# Replacements in a minibinder against an Oscillospiraceae sigma factor

The starting design was a 75-residue, three-helix minibinder modelled against a sigma-70 family RNA polymerase sigma factor from Oscillospiraceae.

Target sequence, possibly a single domain: MRRPVLSLELLGDRLQLPDRVPGGSDEARHRAVLRVLRRAMEGELTQRQRQCLELYYFQGLTQEETGRRLGVTAATVSRHIKRARERLQQVLVYSFPYLSES

Starting binder sequence: MLELAREILDFARRAAKNGSVSDEELRYYLFMAFIIVQILIEEARRSGEMSPEEREEIAELERRARRLLELIRRR

Co-folded model of the target and the binder:
């Protein structure tokens, strides 16, 4: 099984990252940022890392509850979340250098 | 990142109200916005160098993101 390329169905306009001045379409810029983050979630993170983020942050489970749901220890969940956050931050800063001001 | 998080949340809120995106896409937008906010919160806790104004804004953004999450769960 190879990583699926969803650029046709959901991201049909993933042609280029907009490099726009403030007078342009803010929605296109926001969609581009979200598209990069989505690609990172699907291509840079393992499935386990993504599941951990979803359960822990989105559904509000504790790390132990997340681990039980996924069949791993709470320590493993903690490691997954940390690595996932670090990777997502790297991708965003690399893709949009102007975001690294702070 | 703080400005980006605000912009993404504002965009997601408008899209949720006017239905300009599909439910699947909206859920993905809100999930991403929430992740960005959590990254900022973690950085603020670690750094301790963020100004009081930035910390308060991050807290407000977290509340807004959580409220949007609840709206999605009702749909």
């Amino acid at each position: 099984m190879r990583r699926p390329v969803l650029s046709l169905e959901l991201l049909g306009d993933r042609l280029q990252l907009p490099d726009r001045v403030p007078g342009g379409s803010d929605e296109a810029r926001h969609r581009a940022v979200l598209r990069v983050l989505r690609r990172a979630m699907e291509g840079e993170l393992t499935q386990r890392q993504r599941q951990c983020l979803e359960l822990y942050y989105f559904q509000g489970l504790t790390q132990e509850e997340t681990g039980r749901r996924l069949g791993v220890t709470a320590a493993t969940v903690s490691r997954h979340i940390k690595r996932a956050r670090e990777r997502l931050q790297q991708v965003l800063v690399y893709s949009f250098p102007y975001l690294s001001e702070s | 990142m703080l400005e980006l998080a605000r912009e993404i949340l504002d965009f997601a809120r408008r899209a949720a109200k006017n239905g300009s995106v599909s439910d699947e896409e909206l859920r993905y937008y809100l999930f991403m916005a929430f992740i960005i906010v959590q990254i900022l919160i973690e950085e603020a806790r670690r750094s301790g160098e963020m100004s009081p104004e930035e910390r308060e804004e991050i807290a407000e953004l977290e509340r807004r993101a959580r409220r949007l999450l609840e709206l999605i769960r009702r749909r």

The binder's N-terminus and helix 1 lay against target R29, H30, V33 and L99. Helix 2 covered a largely hydrophobic surface that included target L34, L37, M41, L53, Y57 and F58, then reached target R85 and Q89. Helix 3 met target F58 through binder L69.

All structures and binding effects here were computed rather than measured. Each variant was made from, and compared with, the best design so far, called the reference.

## L4Y and Y28M

With L4Y and Y28M introduced, the binder's predicted affinity held steady. Binder Y4 kept leucine's contacts with target V33 and L99 and added a hydrogen bond to H30. Binder position 28 only grazed the target with either side chain, and binder M32 lost target M41. The starting design remained the reference.

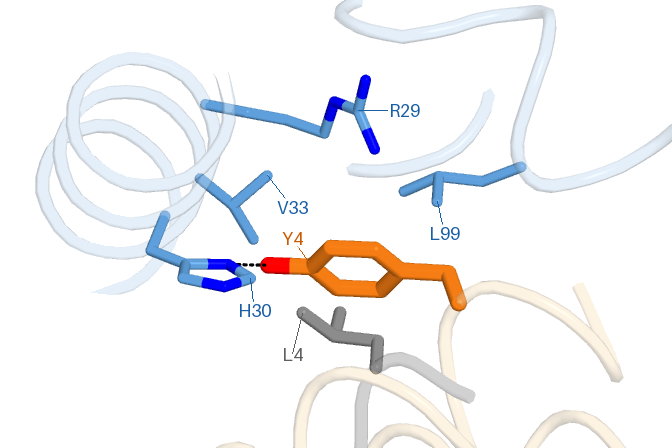
L4Y beside target R29, H30, V33 and L99, with the old side chain gray, the new one orange and target residues blue. These views use one predicted model apiece and draw its polar contacts as dashes; the text counts only contacts that most of the models share.

## L4Y and F34M

The pairing of L4Y with F34M seemed to help predicted binding. Binder Y4 again hydrogen-bonded to target H30 while resting against V33 and L99, a mixed surface suited to a ring with a polar tip. Binder M34 touched target Y57, as phenylalanine had. The pose shifted, and binder M1 gained a backbone hydrogen bond with target L99. Neither replacement was tested alone; both entered the reference.

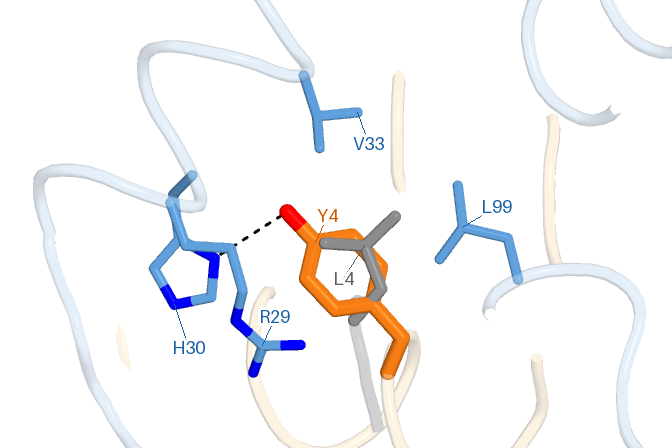
L4Y with target R29, H30, V33 and L99.

## Y28E, F31V and Q38V

Taken together, Y28E, F31V and Q38V appeared to disfavor modelled binding. Binder F31 had spanned target L37, M41, L53, Y57 and F58, whereas valine, in a different pose, reached only F58. Binder E28 traded target L34 and F58 for a salt bridge with target R3, and binder V38 lost target R85. Reduced hydrophobic coverage was a plausible cause, and the set was dropped.

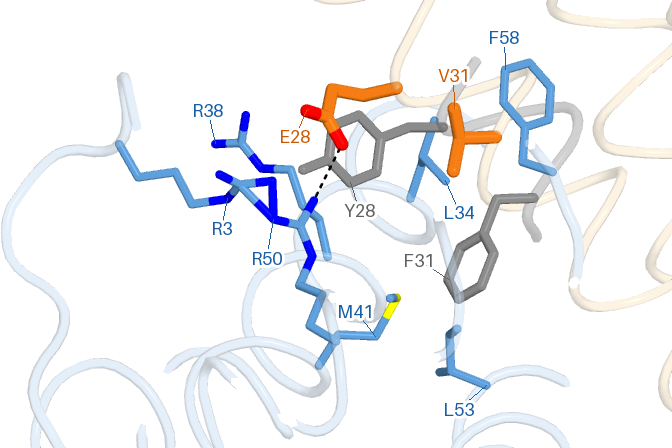
F31V and Y28E among target R3, L34, R38, M41, L53 and F58.

## E7K and I39T

With E7K and I39T in place, predicted affinity fell. Binder E7 had formed a salt bridge with target R29; lysine, of opposite charge to glutamate, merely brushed target D26. Binder T39 kept isoleucine's contact with target Q89. The lost charge pair was a likely contributor, though it was not isolated. Neither replacement was kept.

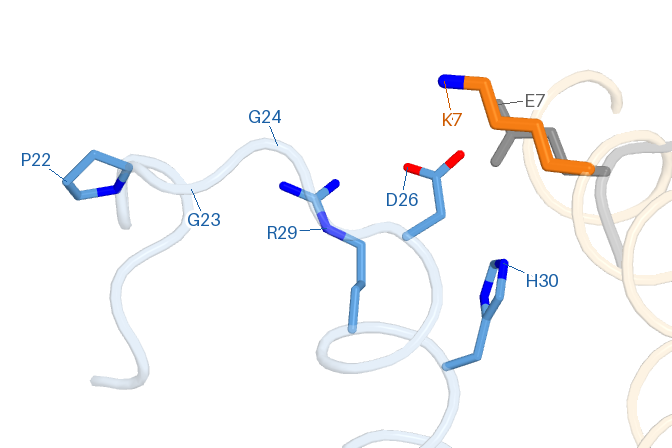
E7K near target D26, R29 and H30.

## E3S and Y29D

In the model, E3S with Y29D seemed binding-neutral. Binder S3 hydrogen-bonded to target S102, where glutamate had lacked a regular partner. Binder D29 exchanged tyrosine's contacts with target H30 and L34 for a salt bridge with target R38. As the pose shifted, binder M1 left target L99 and binder E25 lost its salt bridge with target R31. Gains and losses may have cancelled, and the reference stood.

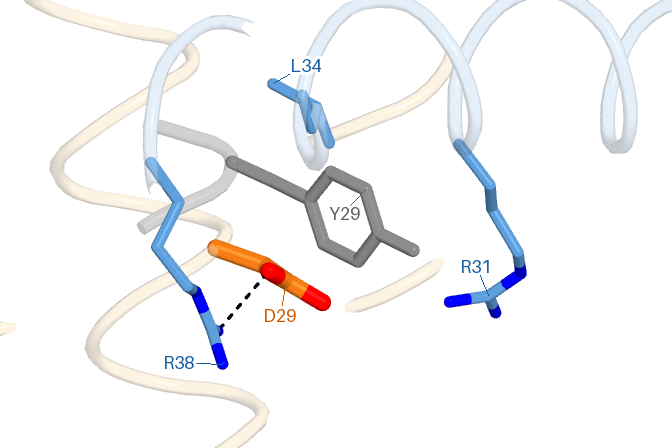
Y29D with target R31, L34 and R38, the old binder laid onto the new pose.

## Q38D

Taken on its own, Q38D appeared to favor predicted binding. Glutamine had rested against target Y57 and R85. Aspartate kept both contacts and added a hydrogen bond to Y57, while binder E42 gained a salt bridge with target R85. A short carboxylate probably suited this spot because it could accept the tyrosine's hydrogen bond beside a positive arginine. Q38D was carried forward.

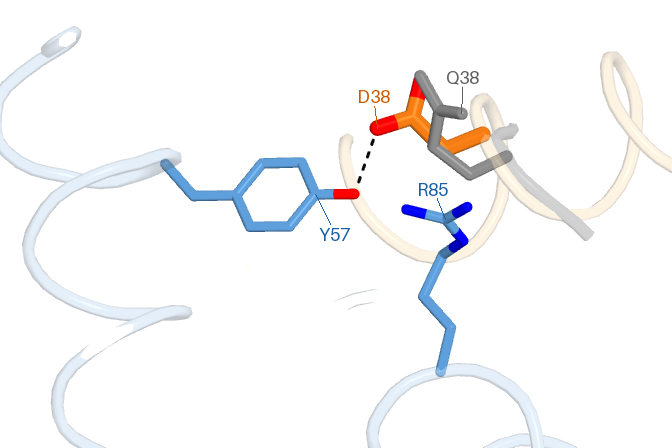
Q38D beside target Y57 and R85.

## M34W

Once M34W was introduced, computed affinity fell. Tryptophan lay against target Y57, as methionine had, so its bulk brought no new partner. A backbone hydrogen bond between binder M1 and target E101 disappeared, but the local contacts did not explain the decline. The binder kept M34.

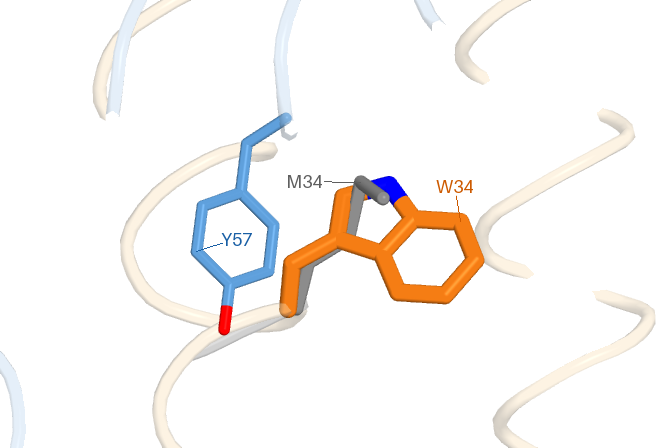
M34W next to target Y57.

## I8P, Y28E and D38V

The combination of I8P, Y28E and D38V seemed to hurt predicted binding severely. The binder could not be placed reliably, so its new contacts were unknown. Proline may have disrupted helix 1 where binder I8 had met target H30. Glutamate put charge at a position that had touched target L34, and valine could not reproduce aspartate's hydrogen bond to target Y57. All were discarded.

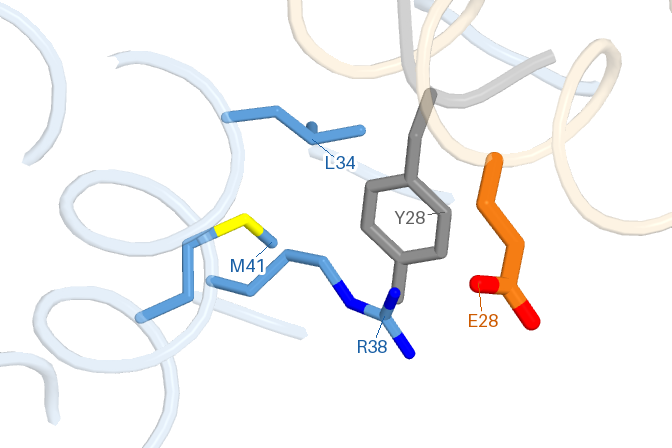
Y28E with target L34, R38 and M41, the variant laid onto the earlier design's pose.

## E7M, F11M and Y29F

As a group, E7M, F11M and Y29F appeared to disfavor modelled binding strongly. Binder M7 touched target F96 in place of the salt bridge with target R29. Binder M11 and F29 both reached target V33 in a shifted pose, but binder M1 lost its backbone bonds to target L99 and E101. The new nonpolar contacts apparently did not compensate, and the reference was unchanged.

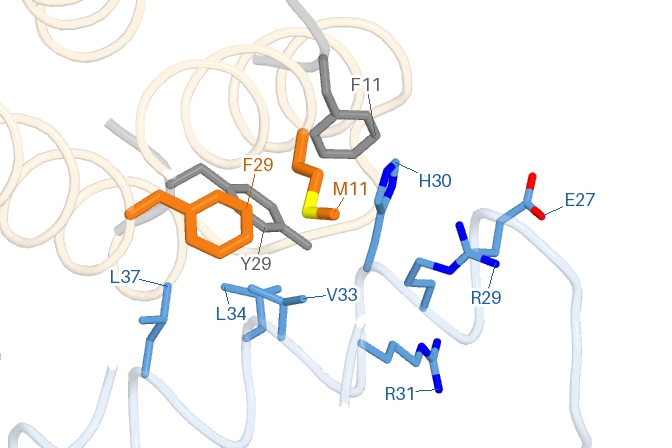
Y29F and F11M among target E27, R29, H30, V33, L34 and L37.

## E7Y

With E7Y introduced, predicted affinity fell sharply. Tyrosine leaned on target H30 instead of pairing with target R29. The pose shifted, binder Y4 moved its hydrogen bond from target H30 to Y98, and binder M1 lost its backbone bonds. This single replacement suggested that glutamate helped hold helix 1 in register, and binder E7 stayed.

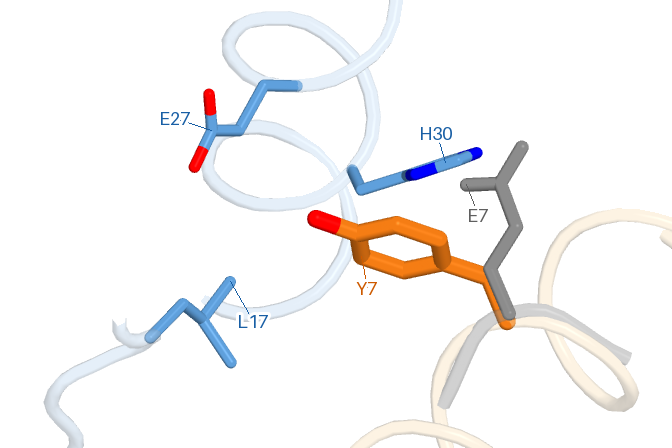
E7Y with target L17, E27 and H30, the old binder laid onto the new pose.

## Y4Q and Y29N

Y4Q plus Y29N seemed very damaging to computed binding. Binder Q4 only skimmed target R29 and L99, giving up tyrosine's hydrogen bond to H30 and contact with V33. Binder N29 made its own hydrogen bond to target H30 but lost target L34, and the pose shifted. Small polar groups seemed poor substitutes for the rings, and neither was retained.

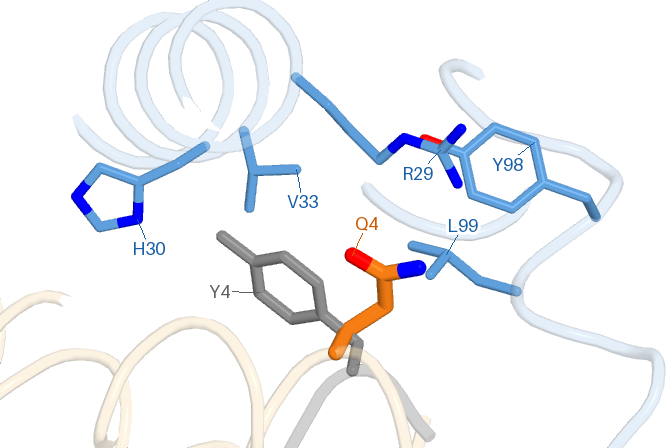
Y4Q beside target R29, H30, V33, Y98 and L99.

## A12T, Y28M and L69M

Taken as a set, A12T, Y28M and L69M appeared to favor predicted binding. Binder M28 kept tyrosine's contacts with target L34 and R38 and also reached F58, perhaps because its flexible chain fitted between them. Binder position 12 remained without a stable contact and position 69 remained marginal, while binder R73 gained a hydrogen bond to the backbone of target F58. Credit could not be divided, especially as Y28M had earlier belonged to a neutral pair. All three joined the reference.

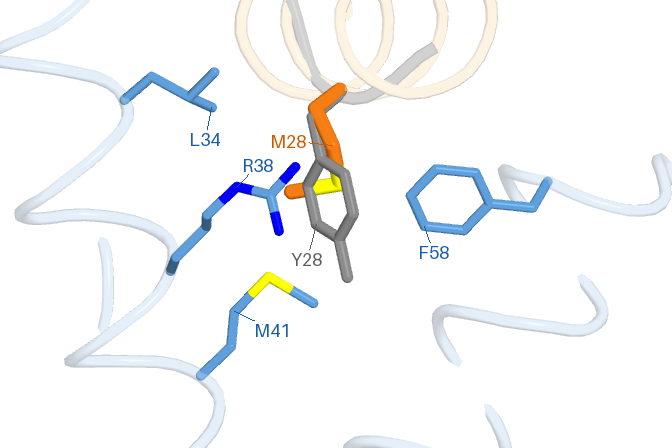
Y28M among target L34, R38, M41 and F58.

## M1Y and Y4S

With M1Y and Y4S present, modelled affinity dropped steeply. Binder Y1 preserved the backbone bond to target L99 and added contacts with S100 and S102. Binder S4, however, lost target H30 and V33 and scarcely reached L99. Removing the ring at position 4 was the likelier cause, echoing the variant containing Y4Q. Both replacements were dropped.

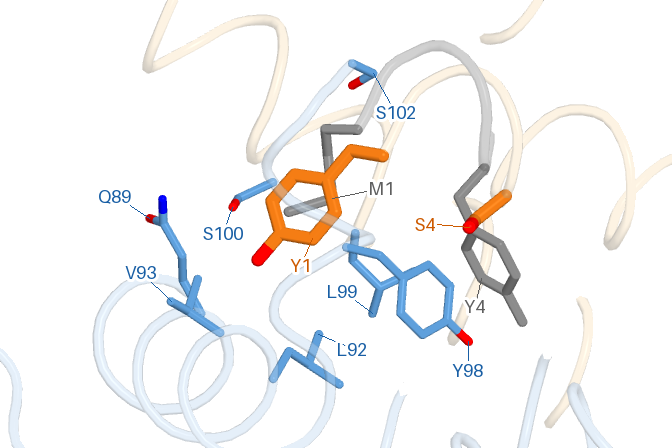
M1Y and Y4S near target Y98, L99, S100 and S102.

## R73N

R73N seemed to help binding in the prediction. Asparagine kept arginine's hydrogen bond to the backbone of target F58 but no longer touched Q59, and binder M32 lost target L34. A shorter chain might have paid less entropy for that bond, though the contacts alone did not explain the gain. R73N entered the reference.

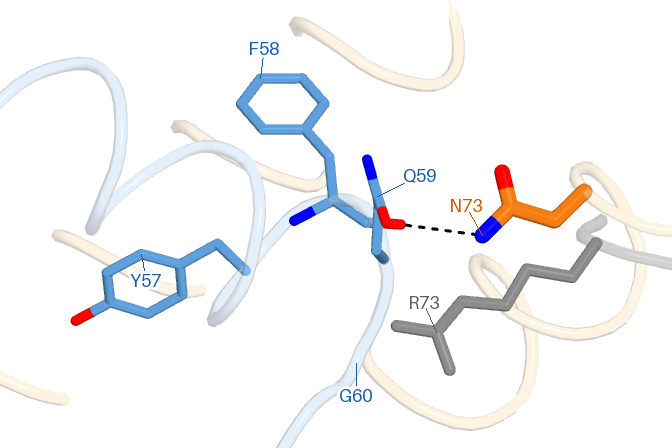
R73N beside target Y57, F58, Q59 and G60.

## D38I

By itself, D38I appeared to disfavor predicted binding strongly. Isoleucine still touched target Y57 but lost the hydrogen bond to it and the contact with target R85. The pose shifted, and binder F31 came away from target L37 and L88. This supported a role for polar chemistry at binder position 38, where aspartate stayed.

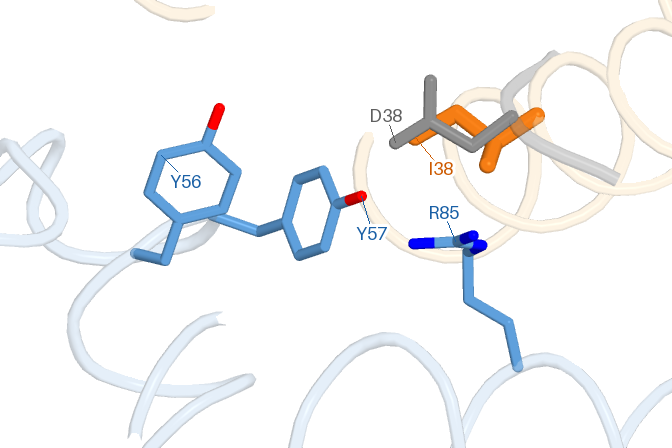
D38I with target Y56, Y57 and R85.

## M28K

With M28K introduced, expected affinity fell. Lysine kept methionine's contact with target L34, lost F58 and brought a positive charge close to target R38. Salt bridges from binder E24 to target R38 and from binder E25 to target R31 also vanished. Repulsion was a reasonable explanation, and the binder retained M28.

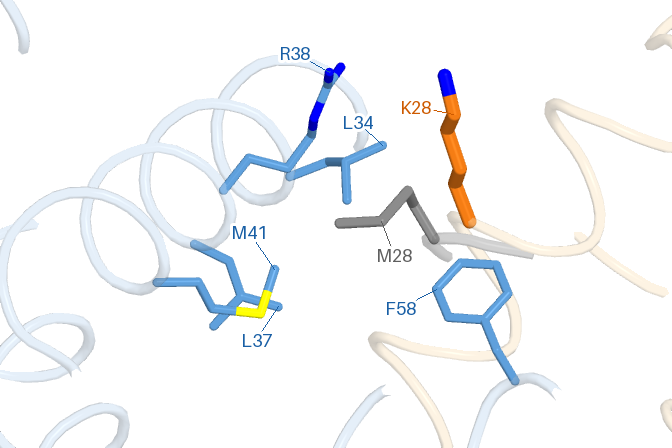
M28K among target L34, L37, R38, M41 and F58.

## E3R, N18A and M32L

Together, E3R, N18A and M32L seemed to help computed binding. Binder L32 sat against target V33 and L37, as methionine had. Binder R3 now grazed target S102, and position 18 still had no consistent partner. Elsewhere, binder M1 gained target Q89 and a backbone bond to E101, and binder Y4 reached target Y98. Leucine's shape or alanine's helix preference may have helped, but neither was isolated. All three were kept.

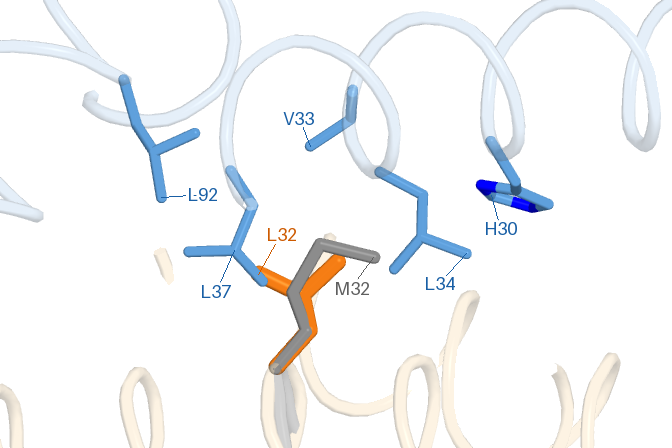
M32L beside target H30, V33, L34, L37 and L92.

## The resulting design

That variant was the best overall, with a confidently modelled interface and far better predicted binding than the start. It carried E3R, L4Y, A12T, N18A, Y28M, M32L, F34M, Q38D, L69M and R73N.

Final binder sequence: MLRYAREILDFTRRAAKAGSVSDEELRMYLFLAMIIVDILIEEARRSGEMSPEEREEIAELERRARRLMELINRR

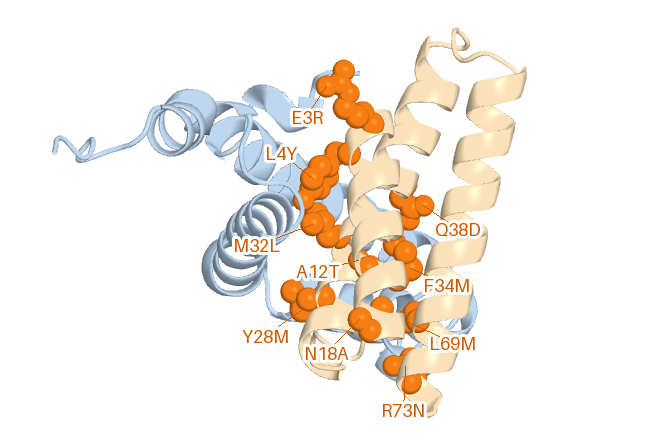
The final complex, with the target pale blue, the binder pale orange and side chains that differ from the start as orange spheres.

## What the target wanted from a binder

On binder helix 1, the predictions favored tyrosine at position 4, hydrogen-bonded to target H30 and lying against L99, and glutamate at position 7, paired with target R29. Nearby, binder M1 made backbone bonds to target L99 and E101, which poorer variants often lost.

On binder helix 2, they favored a hydrophobic face of M28, F31, L32 and M34 over target V33, L34, L37, M41, L53, Y57 and F58, with the phenylalanine ring reaching most widely. At its edge, binder position 38 did best as aspartate, beside target Y57 and R85. On binder helix 3, asparagine was preferred to arginine at position 73, facing the backbone of target F58.

Single replacements in the binder argued against tyrosine at 7, lysine at 28, tryptophan at 34 and isoleucine at 38. Less directly, combined replacements suggested avoiding small polar residues at 4, proline at 8 and a smaller side chain at 31. New contacts did not reliably improve predicted binding when established salt bridges and hydrogen bonds were lost along the way.